The target is Clostridial hydrophobic W, from Pseudonocardiaceae.

Target sequence: MKLRKRMLAGMLAALPLIATPAVATAETTEAAVQANLDRLAAERAAVSPAAVRVCYAVHVADSGWLPGVCDGEEAGIPWQGKQIEAIRIAVAGTSGGVGVCYAPHLQDIGWVGESCNDNLAGTTGQSRRLEALRIRGLGTRLCYTAMGQGYEYQNVRCQNEEVGTVGQGRYMSGILIWVA

Starting binder sequence: MKFPNMQGLSEDEANLVVEGRRLFPPPEEGGLSKEEVIAALEEIKENVSEDMQELVEEIIEVAEEYFEENQ

Modelled complex:
């Protein structure tokens, strides 16, 4: 899904363009991915009265960043057995004071410190699998589950409980996150 | 096909939806038949509280629609 020209008609008539490049370019830069996910979360929260929304995007081996999904929708390509390598998670609500932090367990590194609020967790371009996650909402309660190499979606985890596997060399391939 | 919305479900309700999701959509090869999916869901329904039986019925309806649309 993606990326249309970012020109505003009328307002940009006097400016040299720097319209968006086409779909296939480095348009999937980390900054663009971050901006798109923040926008998606804000859009979902704007149409949901009094609800906090959680949206997330994953980077998948050989596919790059997939479009963001929200609120229990599946992220990843689990049926093709492709590893997730990184994730970004964003929350939005009509009243401020909500956030999200998450910590990944990565191939050959182990647990890494938290990333928050649509910052990158994991790596890209290094073929390094994401193996497990802990996710905690701030000002909202988040629940989640995941599936991966050799296992189906696990029972529900919430608020900093571990999902995925540790010490087994197994990648995660599908993730669901929602507001409880 | 739509599964029940996860937002706002209790942990037990969310686990029930996840349990149903493990059955479906079936894998392209070697997946469960319609009859097997429905039988598994009926067994789950018999083992949960009355409120959760209603949620299982929603999942069964989604499964039936899925198999009708993908015959």
């Amino acid at each position: 899904m993606k990326l249309r020209k970012r020109m505003l008609a009328g307002m940009l008539a006097a400016l040299p363009l720097i319209a968006t490049p086409a779909v296939a370019t480095a348009e999937t830069t980390e900054a663009a991915v971050q901006a798109n996910l923040d926008r998606l979360a804000a859009e979902r929260a704007a149409v949901s009265p009094a609800a906090v929304r959680v949206c997330y995007a994953v980077h998948v081996a050989d596919s790059g960043w997939l479009p963001g999904v929200c609120d229990g929708e599946e992220a990843g390509i689990p049926w093709q057995g492709k590893q997730i390598e990184a994730i970004r998670i964003a929350v939005a609500g009509t009243s401020g004071g909500v956030g999200v932090c998450y910590a990944p367990h990565l191939q050959d590194i182990g647990w890494v410190g938290e990333s928050c609020n649509d910052n990158l967790a994991g790596t890209t371009g290094q073929s390094r699998r994401l193996e497990a996650l802990r996710i905690r909402g701030l000002g909202t309660r988040l629940c989640y589950t995941a599936m991966g190499q050799g296992y189906e979606y696990q029972n529900v985890r919430c608020q900093n409980e571990e999902v995925g596997t540790v010490g087994q060399g197994r990648y995660m391939s599908g993730i669901l996150i929602w507001v409880a | 096909m739509k599964f029940p919305n996860m937002q706002g479900l209790s942990e037990d309700e969310a686990n029930l939806v996840v349990e149903g999701r493990r059955l479906f959509p079936p894998p392209e090869e070697g997946g469960l038949s319609k009859e097997e999916v429905i039988a598994a869901l009926e067994e789950i329904k018999e083992n949960v509280s009355e409120d959760m039986q209603e949620l299982v019925e929603e999942i069964i309806e989604v499964a039936e629609e899925y198999f009708e649309e993908n015959q």

All structures and effects on binding described here were computed by a prediction model, not measured in a laboratory.

## Trial 1

N15W edited the binder's first helix, where N15 rested against the target's V156 and hydrogen-bonded to its backbone. Predicted affinity fell sharply. The model could not place the variant reliably, perhaps because tryptophan was too bulky and lacked the amide that made the bond.

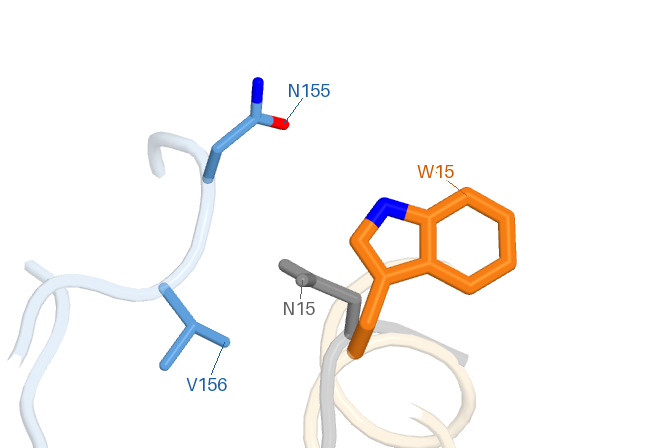
N15W beside target N155 and V156, with the old side chain gray, the new one orange and target residues blue. Dashes in these pictures mark polar contacts in a single prediction; the description keeps to bonds found in a majority of the models.

## Trial 2

N15Q lengthened the same amide, while E29H replaced a loop residue with no lasting target contact. The predicted effect was positive, and this variant became the incumbent.

Q15 kept its hold on the target's V156 and also hydrogen-bonded to N155, probably through its longer reach. H29 lay against the target's W79 and bonded to its backbone. Elsewhere, binder E11 formed a salt bridge with target R141, and binder V18 met target V156. Either edit could have driven the gain.

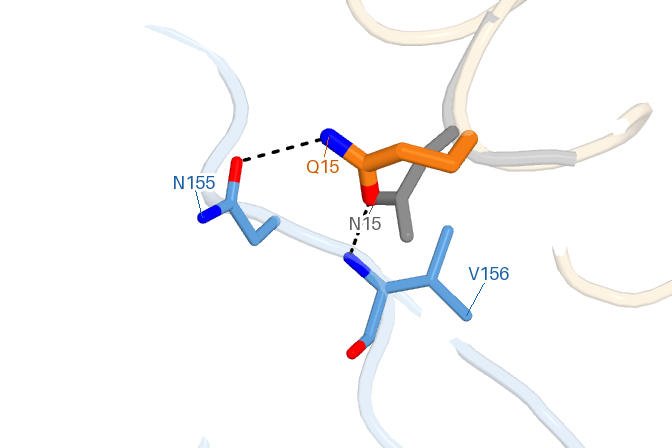
N15Q with target N155 and V156.

## Trial 3

E11V and Q15Y both altered the first helix. E11 had paired with the target's R141 and touched C143 and C158; Q15 had bonded to N155 and V156. Together they were predicted to weaken binding greatly.

No dependable binding arrangement emerged. Valine could not form the salt bridge and tyrosine may have crowded its site, but their effects were not separated.

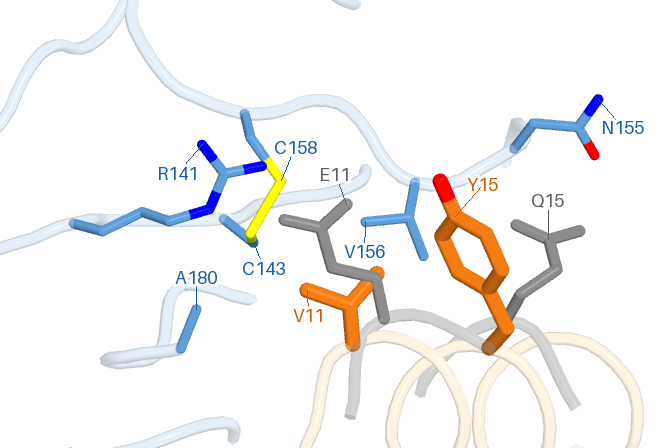
Q15Y and E11V with target R141, C143, N155, V156 and C158.

## Trial 4

A14I enlarged a first-helix alanine that sat against the target's W178. The edit was predicted to be very harmful, and the binder's position became uncertain. Both side chains are nonpolar, so size was the likely problem: the space beside W178 seemed to fit little more than a methyl group.

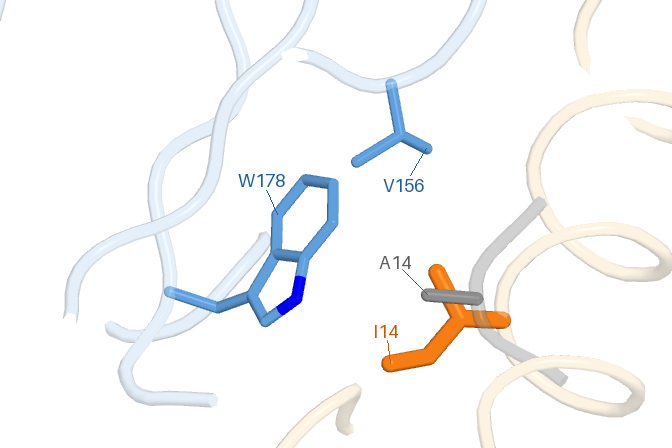
A14I near target V156 and W178.

## Trial 5

Q15H put a ring in place of the binder's amide that bonded to target N155 and V156. Predicted affinity fell.

H15 still touched V156 but made neither hydrogen bond, although binder R22 gained one to the backbone of target Q154. The rigid ring probably could not aim its polar atoms as flexible glutamine did.

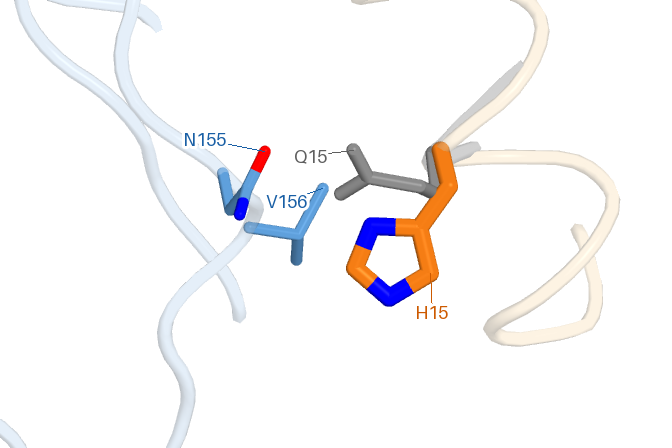
Q15H beside target N155 and V156.

## Trial 6

E11H and A14P replaced the binder's partners for target R141 and W178, respectively. The predicted effect was strongly negative.

The model found no convincing complex. Histidine lacked the negative charge that complemented R141, and proline may have distorted the helix; either could have been responsible.

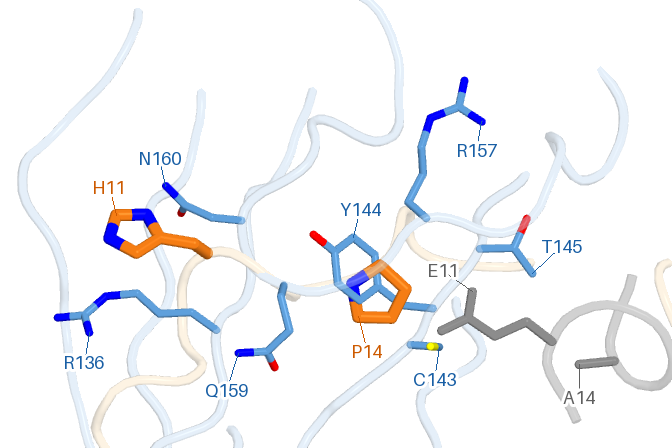
E11H and A14P, laid onto the earlier design's pose, with target residues including C143, Y144, T145 and R157.

## Trial 7

E11D shortened the acid that paired with the target's R141 and touched C143 and C158. It came with S49P, in a binder loop with no regular target contact. The pair was predicted to strengthen binding, and both edits entered the incumbent.

D11 kept the salt bridge but lost the cysteine contacts, and P49 remained off the interface. The contacts did not explain the gain. A shorter acid or a stiffer loop might have reduced the motion lost on binding.

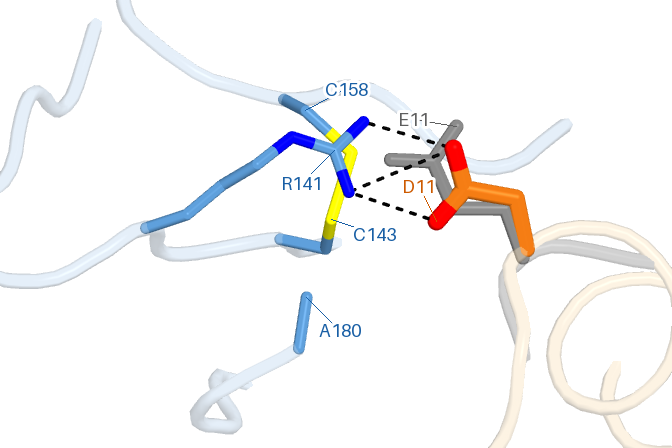
E11D with target R141, C143, C158 and A180.

## Trial 8

D11E restored the longer acid opposite the target's R141, and H29N replaced the loop histidine that lay against W79 and bonded to its backbone. Predicted affinity dropped.

E11 preserved the salt bridge, whereas N29 made no persistent contact. Losing the ring against W79 was a plausible cause, though the edits were not tested apart.

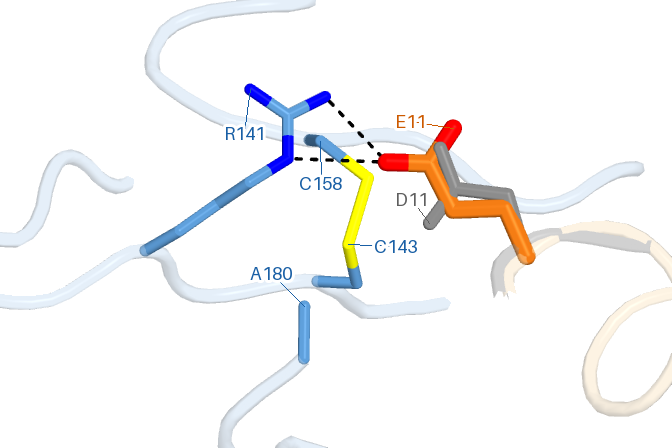
D11E with target R141, C143, C158 and A180.

## Trial 9

M6Q changed a loop methionine touching the target's G72 and W178. R22T changed a first-helix arginine that hydrogen-bonded to the target's N155 and the backbone of Y153. The combination was predicted to be very harmful.

The binder shifted on the target. Q6 stayed against W178 and bonded to the backbone of G72, and binder Q7 met target D71, but T22 only touched E152. Threonine was probably too short for arginine's bonds, although the more polar residue at position 6 may also have mattered.

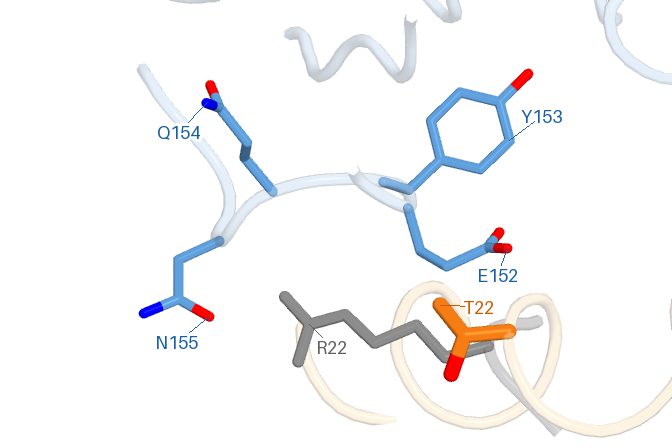
R22T beside target E152, Y153, Q154 and N155.

## Trial 10

L9N made a binder loop residue polar; the leucine had only grazed the target's A180. The edit was predicted to weaken binding severely, and no trustworthy placement was found. So slight a contact did not explain the loss. Leucine may instead have supported the loop's shape within the binder.

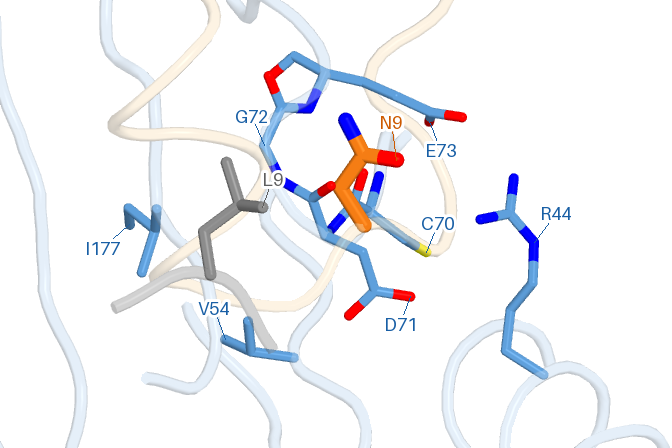
L9N, laid onto the earlier design's pose, with target residues including V54, C70, D71 and G72.

## Trial 11

Q7I replaced a loop glutamine that hydrogen-bonded to the target's R53 and the backbone of V52. Q15N shortened the helix residue bonded to target N155 and V156. The predicted effect was negative.

I7 leaned against R53 and D71 without hydrogen bonds, and N15 held V156 but no longer reached N155. Both edits removed polar contacts, so both may have contributed.

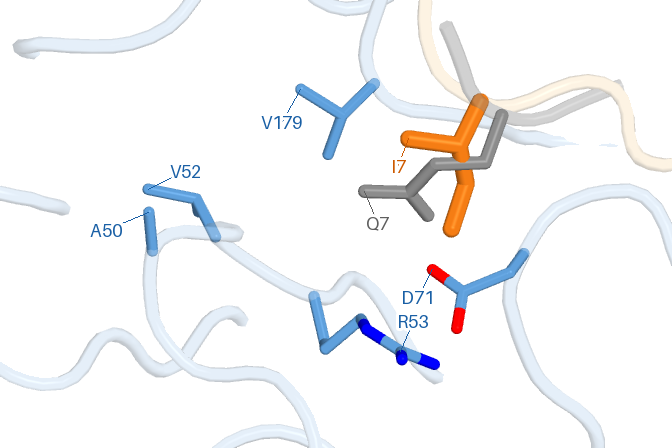
Q7I with target V52, R53, D71 and V179.

## Trial 12

D11E again lengthened the partner of target R141, this time with H29Q at the histidine that engaged target W79. These edits were predicted to weaken binding.

E11 kept the salt bridge and touched the target's C158. Q29 still reached W79 but made no backbone bond, and binder P25 lost contact with that tryptophan. This suggested that histidine anchored the loop better, but as in trial 8, D11E could have shared the blame.

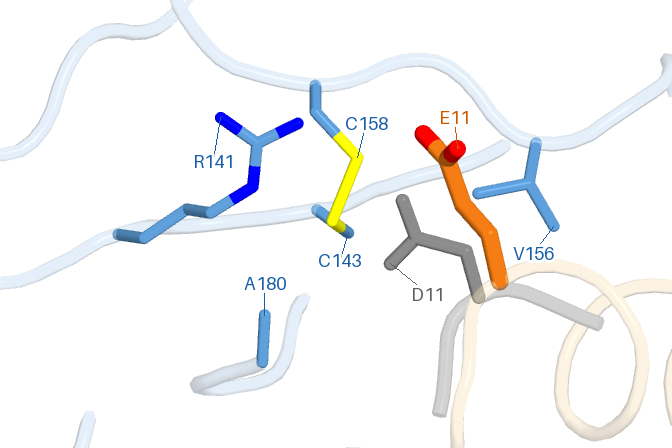
D11E with target residues including R141, C143 and C158.

## Trial 13

D11F exchanged the acid facing target R141 for an aromatic ring, while A14D put a charge where alanine met target W178. Predicted affinity fell steeply.

The model settled on no reliable complex. Removing the salt bridge and forcing a larger, charged group into a tight nonpolar spot were both plausible causes.

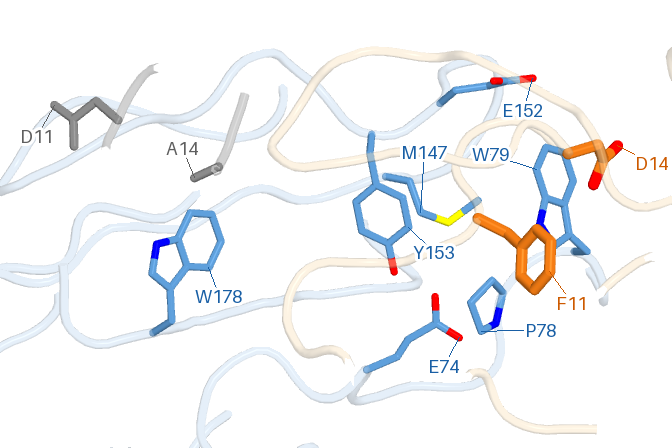
D11F and A14D, laid onto the earlier design's pose, with target residues including W79, M147, Y153 and W178.

## Trial 14

P25V replaced a proline that touched the target's W79 from the loop after the first helix. The edit was predicted to be helpful and joined the incumbent.

V25 maintained that contact, and binder R22 now also rested against target Y153. Valine may have preserved a nonpolar surface while freeing the backbone to settle more closely.

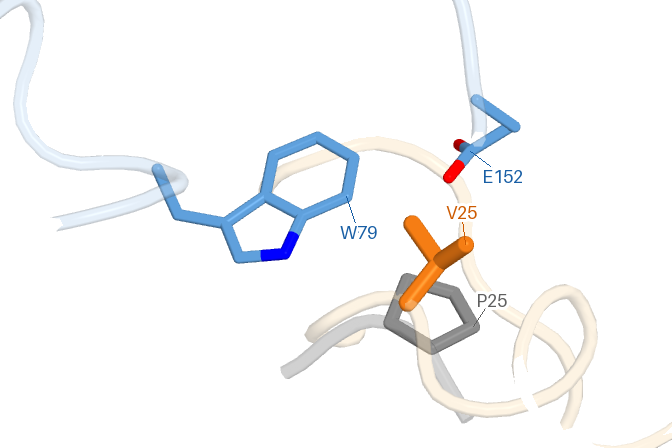
P25V near target W79 and E152.

## Trial 15

P26S replaced the next proline in that loop, which also lay against target W79. The predicted effect was strongly negative.

S26 made no stable contact. Binder V25 lost W79, H29 lost its bond to that residue's backbone, and R22 no longer rested against target Y153. Such widespread losses suggested that P26 both covered the tryptophan and held its neighbors in position.

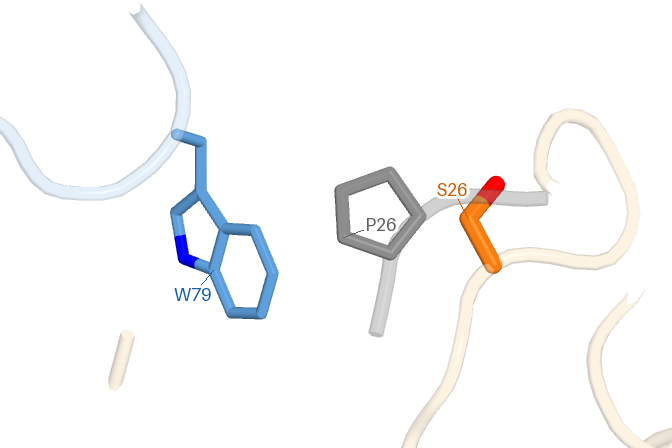
P26S beside target W79.

## What the predictions favor

The best design came from trial 14 and carried E11D, N15Q, P25V, E29H and S49P. Its complex was modelled with confidence, and its predicted binding was far stronger than that of the starting design.

Final binder sequence: MKFPNMQGLSDDEAQLVVEGRRLFVPPEHGGLSKEEVIAALEEIKENVPEDMQELVEEIIEVAEEYFEENQ

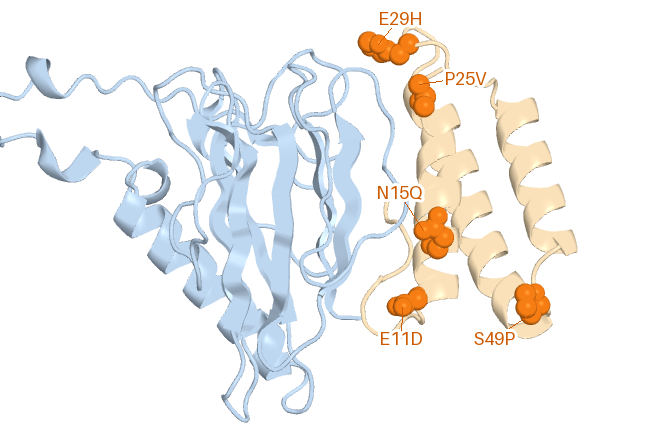
The final complex, with the target pale blue, the binder pale orange and side chains that differ from the start as orange spheres.

On the binder's first helix, the predictions favor an acid at 11 for target R141, a small alanine at 14 against W178, and glutamine at 15 to bond with both N155 and V156. They also support keeping arginine at 22 for target Y153 and N155. Binder V18 (against T145 and V156) and R21 (paired with E74) contributed contacts but were never edited.

Around the target's W79, the favored binder loop has nonpolar valine at 25, rigid proline at 26 and a hydrogen-bonding histidine at 29. In the opening loop, the predictions favor keeping M6 against target G72 and W178, Q7 bonded to target V52, and leucine at 9 despite its slight contact.

Evidence from lone edits argues against bulk at 14, rings at 15, and small polar replacements at 9 or 26. Removing the charge at 11, shortening 22, and replacing 6, 7 or 29 also look unfavorable, though these were tested only in combinations.